# Mutating a minibinder against a PRELI/MSF1 domain protein

The target is a PRELI/MSF1 domain-containing protein from Arthrodermataceae.

Target sequence: MKVFESTCTFDYSWDEVSTANWRKYCPWNEKSTHVVAVDVLSHDINPESGILRTERLITCNQSAPQWILKLFGGSSTSHVYEVSYVDPRSKKVTMCSTNLSWANVLKVREVVTYQPSSSMPGSKTDFRQEAQITAMCSGWQKIKNKIEDVSVETFSQNAKKGREGFESVLEMSRRVFLEHKKEMEAQRAHQ

Starting binder sequence: DEEKEFLKFILKEFKEFLEFFEKLFKKYKNSPGGSPEVREKFDSIYSQAQKNYNKYLKEYKKLQ

Predicted complex (target, then binder):
């Protein structure tokens, strides 16, 4: 098993980040072009806690290197199951995902969290990402290590693109919000 | 036999995956407003998982 960890801080409030997280798979996000479909399977609000739980089926292209496709069979299309939790009380977004495709080759489990920054909780958000990548073979340790190493590198590259795409969504959401605020101020001035 | 033990491990993991996926599919099927496109995706995932299981099962039986 190999573990990938990444942290960063976004110069956006948790309210901005939690809203943008909903939109990160939208078509204008050029950095998410490997995601070809997002299907919402469920939305549930816990009436006591207010926690929003969302299940998604995510469809991606080019999820595995060609040599893996040839050796183990399969499609260039892959599916990921994601469960997200938005907790407005603790101000925490948690996303847990696992691959549904290639489960005979790799087990990939990912957890992503967004929380207000410890230093500037009103204006910045801390991002944490952890992925556990396990080759599903028990024989040759060198082959297992090679599969895990290639998969961690591929995951790292996709995670970088995902963060860049998410930053673009955050920028767009802030821009749209500012335009809406100007319109509301103009309407009040007209009254 | 290390090969037998490896194939037993893989078969167990695939059976657990199939059980997990069947529960997920049943949960979604019982939800209001299911999509035919999502059902096709689930059917494809399930079919591929069963093919992979049957492939390893055949390999395991050859070692018996």
């Amino acid at each position: 098993m190999k573990v990938f960890e990444s942290t960063c801080t976004f110069d956006y409030s948790w309210d901005e980040v939690s809203t943008a997280n909903w939109r990160k798979y939208c078509p204008w996000n050029e950095k998410s072009t490997h995601v070809v479909a997002v299907d919402v399977l469920s939305h549930d609000i816990n009436p006591e806690s207010g926690i929003l739980r969302t299940e998604r089926l995510i469809t991606c292209n080019q999820s595995a290197p060609q040599w893996i496709l040839k050796l183990f069979g399969g499609s260039s299309t892959s599916h990921v199951y994601e469960v997200s939790y938005v907790d407005p009380r603790s101000k925490k977004v948690t996303m847990c995902s696992t691959n549904l495709s290639w489960a005979n080759v790799l087990k990939v489990r990912e957890v992503v969290t967004y929380q207000p920054s410890s230093s500037m909780p009103g204006s910045k958000t801390d991002f944490r990402q952890e992925a556990q990548i396990t080759a599903m073979c028990s024989g040759w340790q060198k082959i297992k290590n090679k599969i895990e190493d290639v998969s961690v590198e591929t995951f790292s590259q996709n995670a970088k693109k995902g963060r860049e795409g998410f930053e673009s969504v955050l920028e767009m959401s802030r821009r749209v919000f500012l335009e809406h605020k100007k319109e509301m101020e103009a309407q009040r001035a007209h009254q | 036999d290390e090969e037998k033990e490896f194939l037993k491990f893989i078969l167990k993991e695939f059976k657990e995956f199939l059980e997990f996926f069947e529960k997920l599919f049943k949960k979604y099927k019982n939800s209001p407003g299911g999509s035919p496109e999502v059902r096709e995706k689930f059917d494809s995932i399930y079919s591929q998982a069963q093919k992979n299981y049957n492939k390893y099962l055949k390999e395991y039986k050859k070692l018996q």

All structures here are computed, so every effect on binding is a prediction rather than a measurement.

1. Should the binder adopt valine in place of Phe14, histidine in place of Phe42, asparagine in place of Ile45 and arginine in place of Asn52, the target is predicted to be held far more weakly. The starting design remains the incumbent, the best so far. Its Phe14, Phe42 and Ile45 cover target Ala103, Leu57 and Leu100, respectively. The mutant has no reliable pose, plausibly because smaller or polar side chains cover this greasy surface poorly.

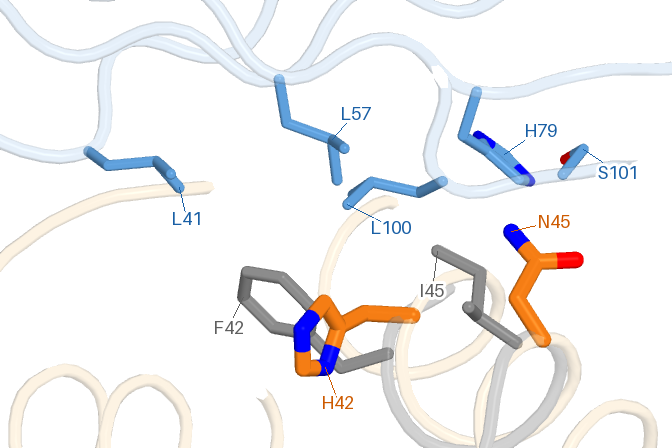
Asn45 and His42 overlaid on the earlier pose near target Leu41, Leu57, His79 and Leu100, with old side chains gray, new ones orange and target residues blue. These views use one predicted model apiece and draw its polar contacts as dashes; some don't hold up in repeat predictions, and the text doesn't count them.

2. Adding tyrosine in place of Phe6, arginine in place of Ile10, threonine in place of Ile45 and histidine in place of Asn52 should make binding weaker, so the incumbent stays. Its Ile10 lies against target Met136, and Ile45 against target His79 and Leu100. Making both more polar may be the cost, although the mutant's placement is too uncertain to tell.

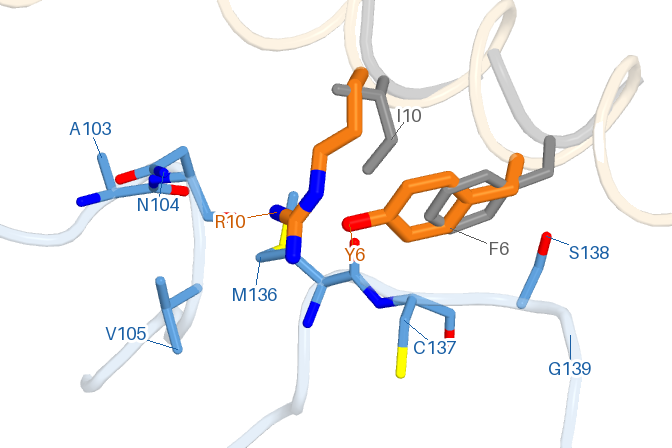
Arg10 and Tyr6 overlaid on the earlier pose near target Met136, Cys137 and Ser138.

3. Predicted binding, given valine in place of Phe17, aspartate in place of Lys27 and arginine in place of Tyr28, drops, and the mutant is discarded. No dependable pose emerges. Lys27 forms a salt bridge with target Glu55, which aspartate would be expected to repel, while Tyr28 covers target Leu41, an awkward partner for charged arginine.

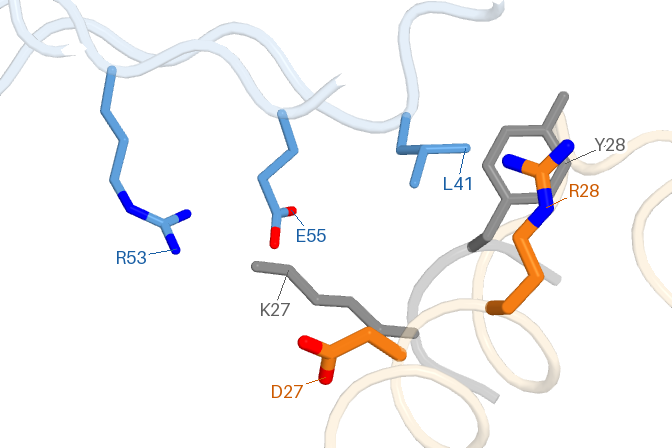
Arg28 and Asp27 with target Leu41, Arg53 and Glu55.

4. Modeled binding under histidine in place of Phe9, lysine in place of Glu13, histidine in place of Tyr28 and tyrosine in place of Phe42 is severely impaired. The incumbent keeps its place. Its Glu13 pairs with target Lys107, so lysine would turn attraction into repulsion. That is an inference, since the mutant cannot be placed with confidence.

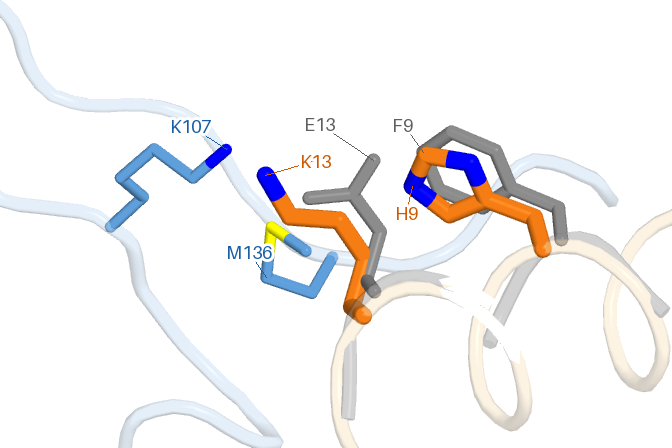
Lys13 and His9 overlaid on the earlier pose near target Lys107 and Met136.

5. Should tyrosine in place of both Ile10 and Glu13, phenylalanine in place of Leu24 and glutamine in place of Lys27 be adopted, the target is expected to be held more weakly. None is kept, and the pose is unresolved. Neutral residues at 13 and 27 cannot form the salt bridges to target Lys107 and Glu55, and a ring at 24 might crowd target Tyr81.

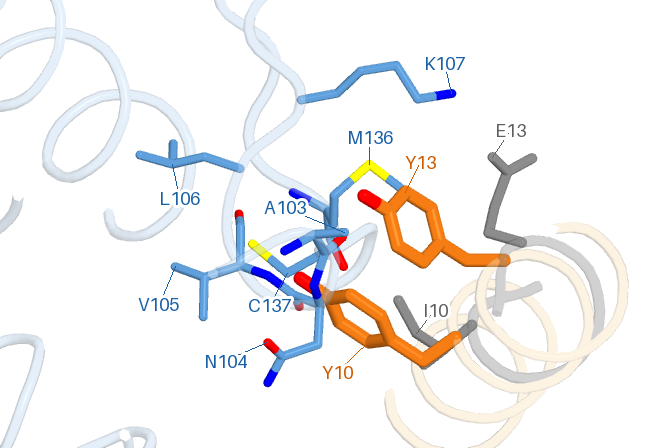
Tyr10 and Tyr13 overlaid on the earlier pose near target Lys107 and Met136.

6. Adding glutamine in place of Phe21, leucine in place of Phe42 and threonine in place of Ala49 should make binding much tighter. This mutant becomes the incumbent. Where Phe21 only grazed target Leu100, Gln21 hydrogen-bonds to its backbone, and Thr49 now brushes the same residue. Leu42 makes less contact than Phe42 did with target Leu41 and Leu57, while binder Glu13, Phe14 and Phe17 gain target Trp102. Removing two bulky rings may let the helices settle better, but no single mutation can be credited.

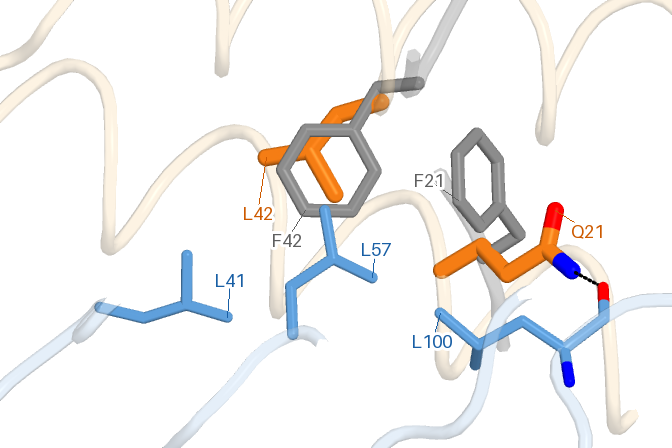
Leu42 and Gln21 with target Leu41, Leu57 and Leu100.

7. Computed binding, given tyrosine in place of each of Phe6, Phe9 and Phe17 and glutamate in place of Lys41, drops, leaving the incumbent unchanged. Tyr6 hydrogen-bonds to the target backbone at Ala135 and Cys137, and Tyr17 at Asn99. Glu41 trades a salt bridge with target Asp39 for a hydrogen bond to target His79. However, the binder shifts, losing Gln21's backbone bond and packing on target Trp102. New hydrogen bonds need not repay what a shift gives up.

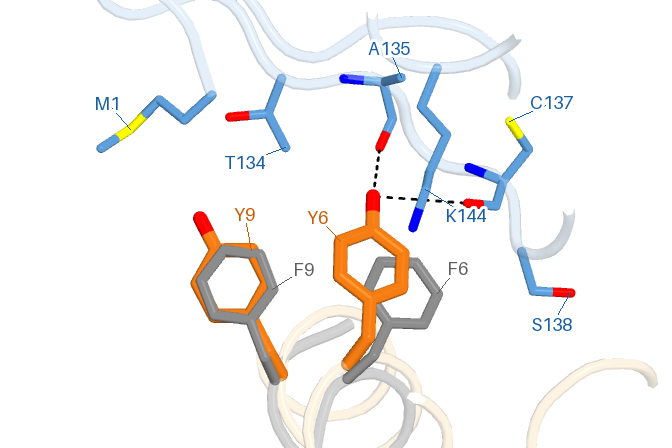
Tyr6 and Tyr9 near target Met1, Thr134, Ala135, Cys137 and Lys144, with the old binder overlaid on the new pose.

8. Predicted binding under arginine in place of Glu13, tryptophan in place of Phe17, valine in place of Phe20 and phenylalanine in place of Leu42 is greatly impaired, and the mutant is dropped. It has no trustworthy pose. Arg13 would face the like charge of target Lys107, and tryptophan may not fit where Phe17 meets target Leu100 and Trp102.

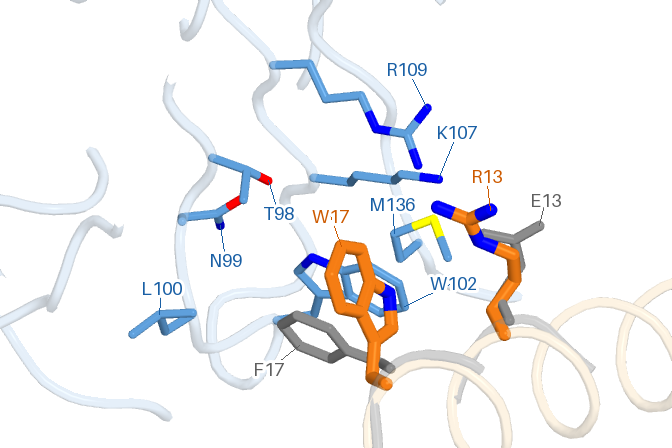
Trp17 and Arg13 overlaid on the earlier pose near target Leu100, Trp102 and Lys107.

9. Should the binder take tyrosine in place of both Phe6 and Phe20, asparagine in place of Glu13 and isoleucine in place of Lys41, the modeled hold on the target will be far weaker. The incumbent stands. The mutant's position is uncertain, but it lacks the charges that paired Glu13 with target Lys107 and Lys41 with target Asp39.

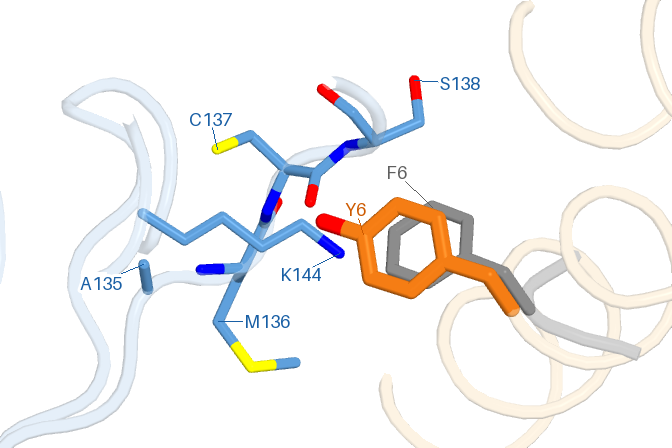
Tyr6 overlaid on the earlier pose near target Cys137, Ser138 and Lys144.

10. Adding tyrosine in place of Phe6 and phenylalanine in place of both Glu13 and Tyr28 should make binding much weaker, so nothing carries forward. No clear pose is found. The mutations at 6 and 28 only add or remove a hydroxyl, making the lost attraction between Glu13 and target Lys107 the more obvious suspect.

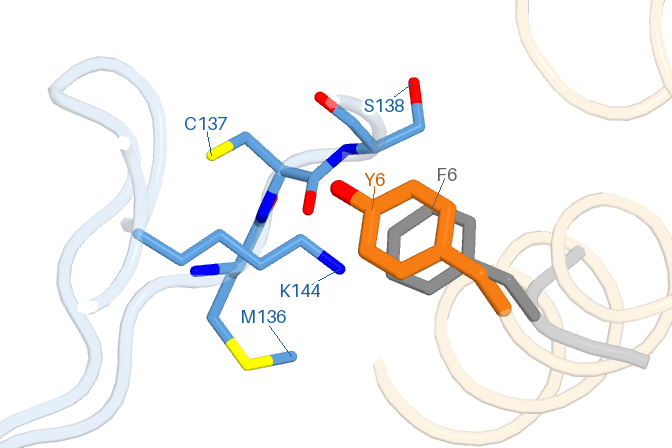
Tyr6 overlaid on the earlier pose beside target Met136, Cys137, Ser138 and Lys144.

11. Expected binding, given serine in place of Phe6, tryptophan in place of Glu13, methionine in place of Phe17 and aspartate in place of Tyr28, falls steeply. The incumbent is retained, and the mutant cannot be reliably placed. Trp13 offers target Lys107 no opposite charge, and Asp28 would put an acid where a ring covered hydrophobic target Leu41.

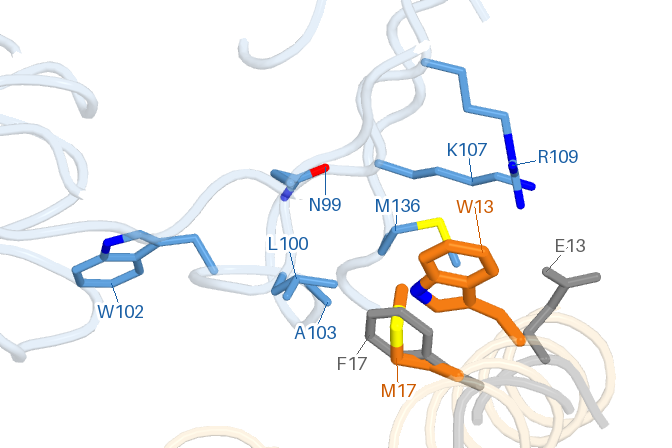
Trp13 and Met17 with target Leu100, Trp102, Lys107 and Met136.

12. Modeled binding under phenylalanine in place of Glu13, aspartate in place of Gln21, tyrosine in place of Val38 and leucine in place of Thr49 is badly impaired, and these mutations are set aside. Without a credible pose, chemistry offers only suggestions. The bridge to target Lys107 is again impossible, and aspartate, shorter than glutamine and lacking its hydrogen-bond donor, may fail to engage the backbone of target Leu100.

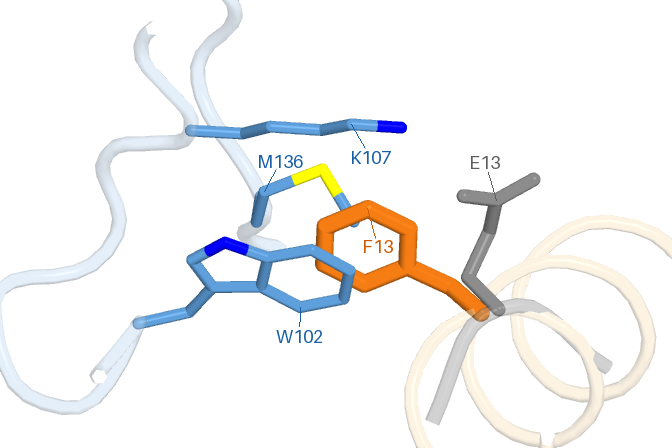
Phe13 overlaid on the earlier pose near target Trp102, Lys107 and Met136.

13. Should asparagine in place of Phe17, alanine in place of Phe20 and leucine in place of Lys27 be adopted, the target is predicted to be held much more loosely. The incumbent remains. The mutant, whose pose is undetermined, gives up rings that cover target Leu100, Trp102 and Tyr81, along with the charge facing target Glu55. These losses may add up.

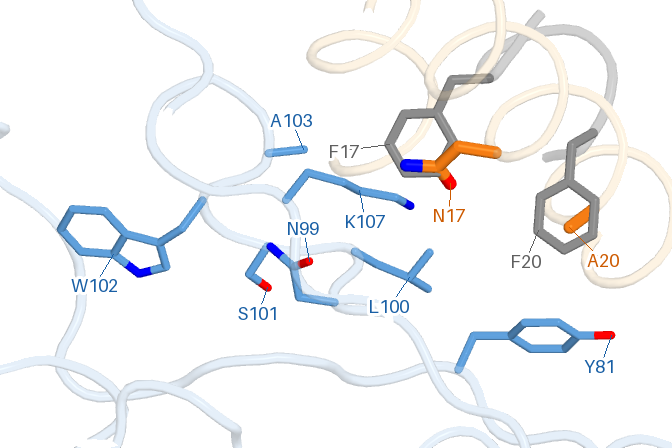
Asn17 and Ala20 with target Tyr81, Leu100 and Trp102.

14. Adding histidine in place of Phe6, tryptophan in place of Tyr28 and isoleucine in place of Thr49 should make binding far weaker, and the mutant is rejected. It yields no firm pose. Larger side chains might crowd target Leu41 at position 28 and target Leu100 at position 49, but the old contacts do not explain so large a loss.

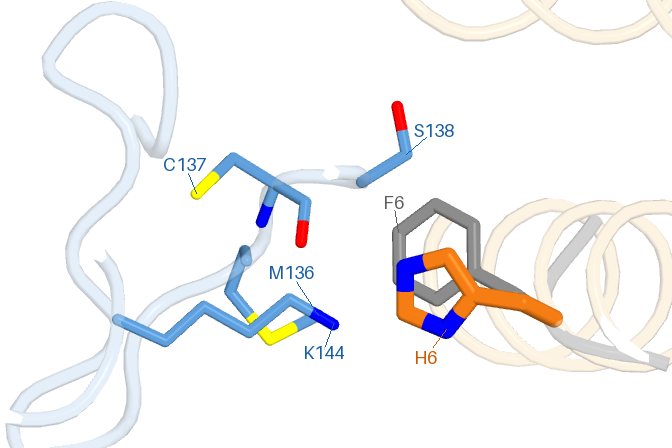
His6 overlaid on the earlier pose near target Cys137, Ser138 and Lys144.

15. Predicted binding, given glutamate in place of Phe6, isoleucine in place of Phe20 and aspartate in place of Lys41, rises, making this the new incumbent. Phe6 simply rested on target Cys137 and Ser138. Glu6 hydrogen-bonds to target Ser138 and the Gly139 backbone and forms a salt bridge with target Lys144, so an acid appears to suit this loop. Ile20 maintains packing on target Tyr81, and Asp41 exchanges the bridge to target Asp39 for a hydrogen bond to target His79. The pose shifts, costing contacts with target Trp102. Mutant 7 also reached His79 yet fared worse, so that bond is no guarantee.

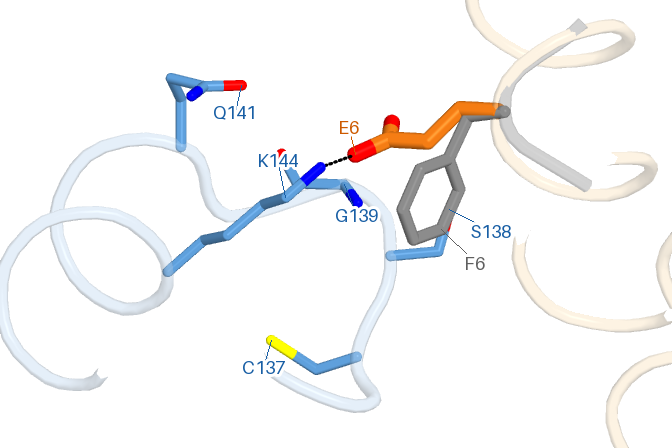
Glu6 near target Ser138, Gly139 and Lys144, with the old binder overlaid on the new pose.

16. Computed binding under valine in place of Leu24, asparagine in place of Ser31, arginine in place of Glu40 and serine in place of Asn52 is improved, and this mutant takes over as incumbent. Val24 fits against the same target residues as leucine did: Leu41, Leu57, Tyr81 and Leu100. Asn31, in the binder's loop, adds a hydrogen bond to the backbone of target Val40, and Gln21 regains its bond to target Leu100. These may outweigh the bond to target Asn104 that Ser52 gives up. Arg40 makes no lasting target contact.

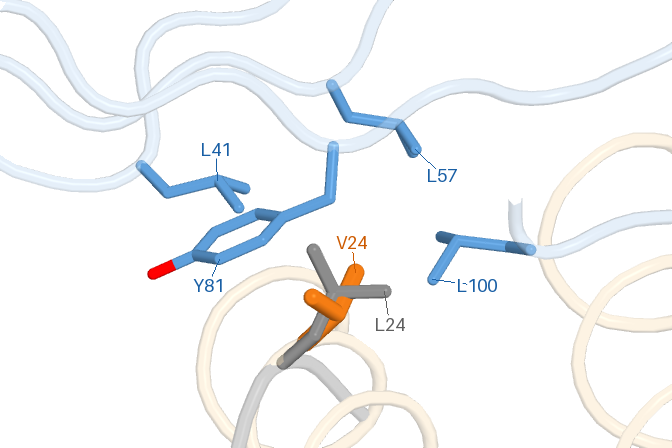
Val24 with target Leu41, Leu57, Tyr81 and Leu100.

17. Should lysine in place of both Glu3 and Glu37 and methionine in place of Glu59 be adopted, the target is expected to be held about equally tightly, so the incumbent stays. None of these glutamates steadily touches the target, and among their replacements only Lys37 skims it, at target Thr77. Charge changes away from the interface seem to matter little here.

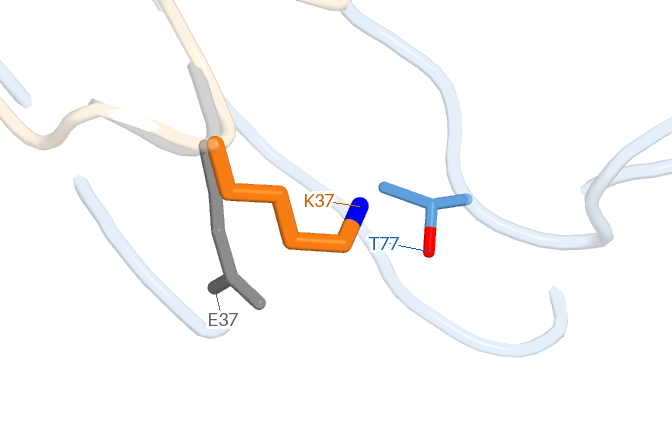
Lys37 with target Thr77.

18. Adding serine in place of Phe17, glycine in place of Lys23 and threonine in place of Val38 should leave binding about the same, and the incumbent is kept. Ser17 replaces broad packing with a hydrogen bond to target Lys107. Gly23 loses contact with target Glu55 and Tyr81 but also removes a like charge near target Arg53. Thr38 still rests on target His79. Gains and losses may cancel, and a ring at 17 appears dispensable in this setting.

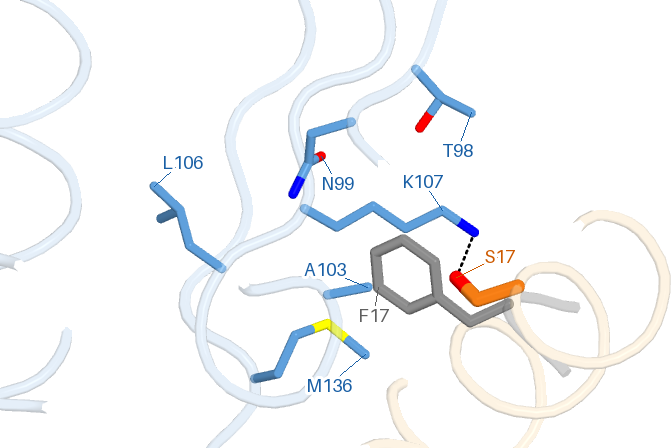
Ser17 with target Asn99, Ala103, Lys107 and Met136.

The best design is mutant 16, which also carries the mutations of mutants 6 and 15. It is predicted to bind far better than the start, with a confidently modeled interface.

Final binder sequence: DEEKEELKFILKEFKEFLEIQEKVFKKYKNNPGGSPEVRRDLDSIYSQTQKSYNKYLKEYKKLQ

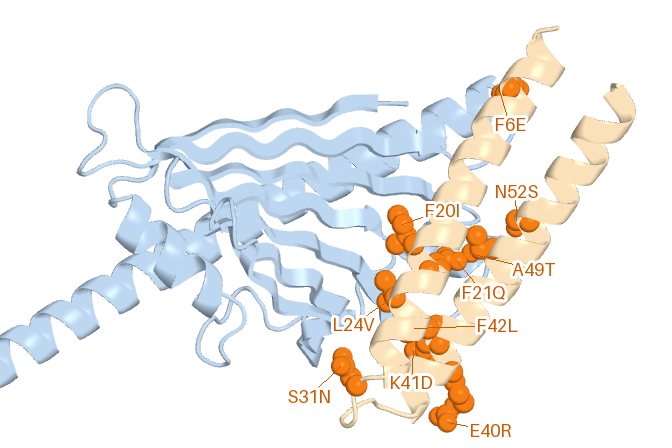
The final complex, with the target pale blue, the binder pale orange and side chains that differ from the start as orange spheres.

The predictions favor a hydrophobic center bordered by matched charges, though mutations always came in groups, so individual preferences are inferred. Modest aliphatic side chains at binder positions 20, 24 and 45, together with Tyr28, cover the target patch of Leu41, Leu57, Tyr81 and Leu100. Nonpolar Ile10 and Phe14 cover target Met136.

Around this center, the models favor acids at binder position 6, facing target Ser138, Gly139 and Lys144, and at 13, facing target Lys107, with lysine at 27 facing target Glu55. Amide side chains at 21 and 31 reach the target backbone, and aspartate at 41 meets target His79. Positions 3, 37 and 59 look tolerant, and 17 can accept a small polar residue.

The predictions argue against replacing Glu13, Lys27 or Tyr28, since every mutant that did so fared worse. They also discourage polar residues at 45 and extra bulk at 49, and offer no support for adding large rings to this interface.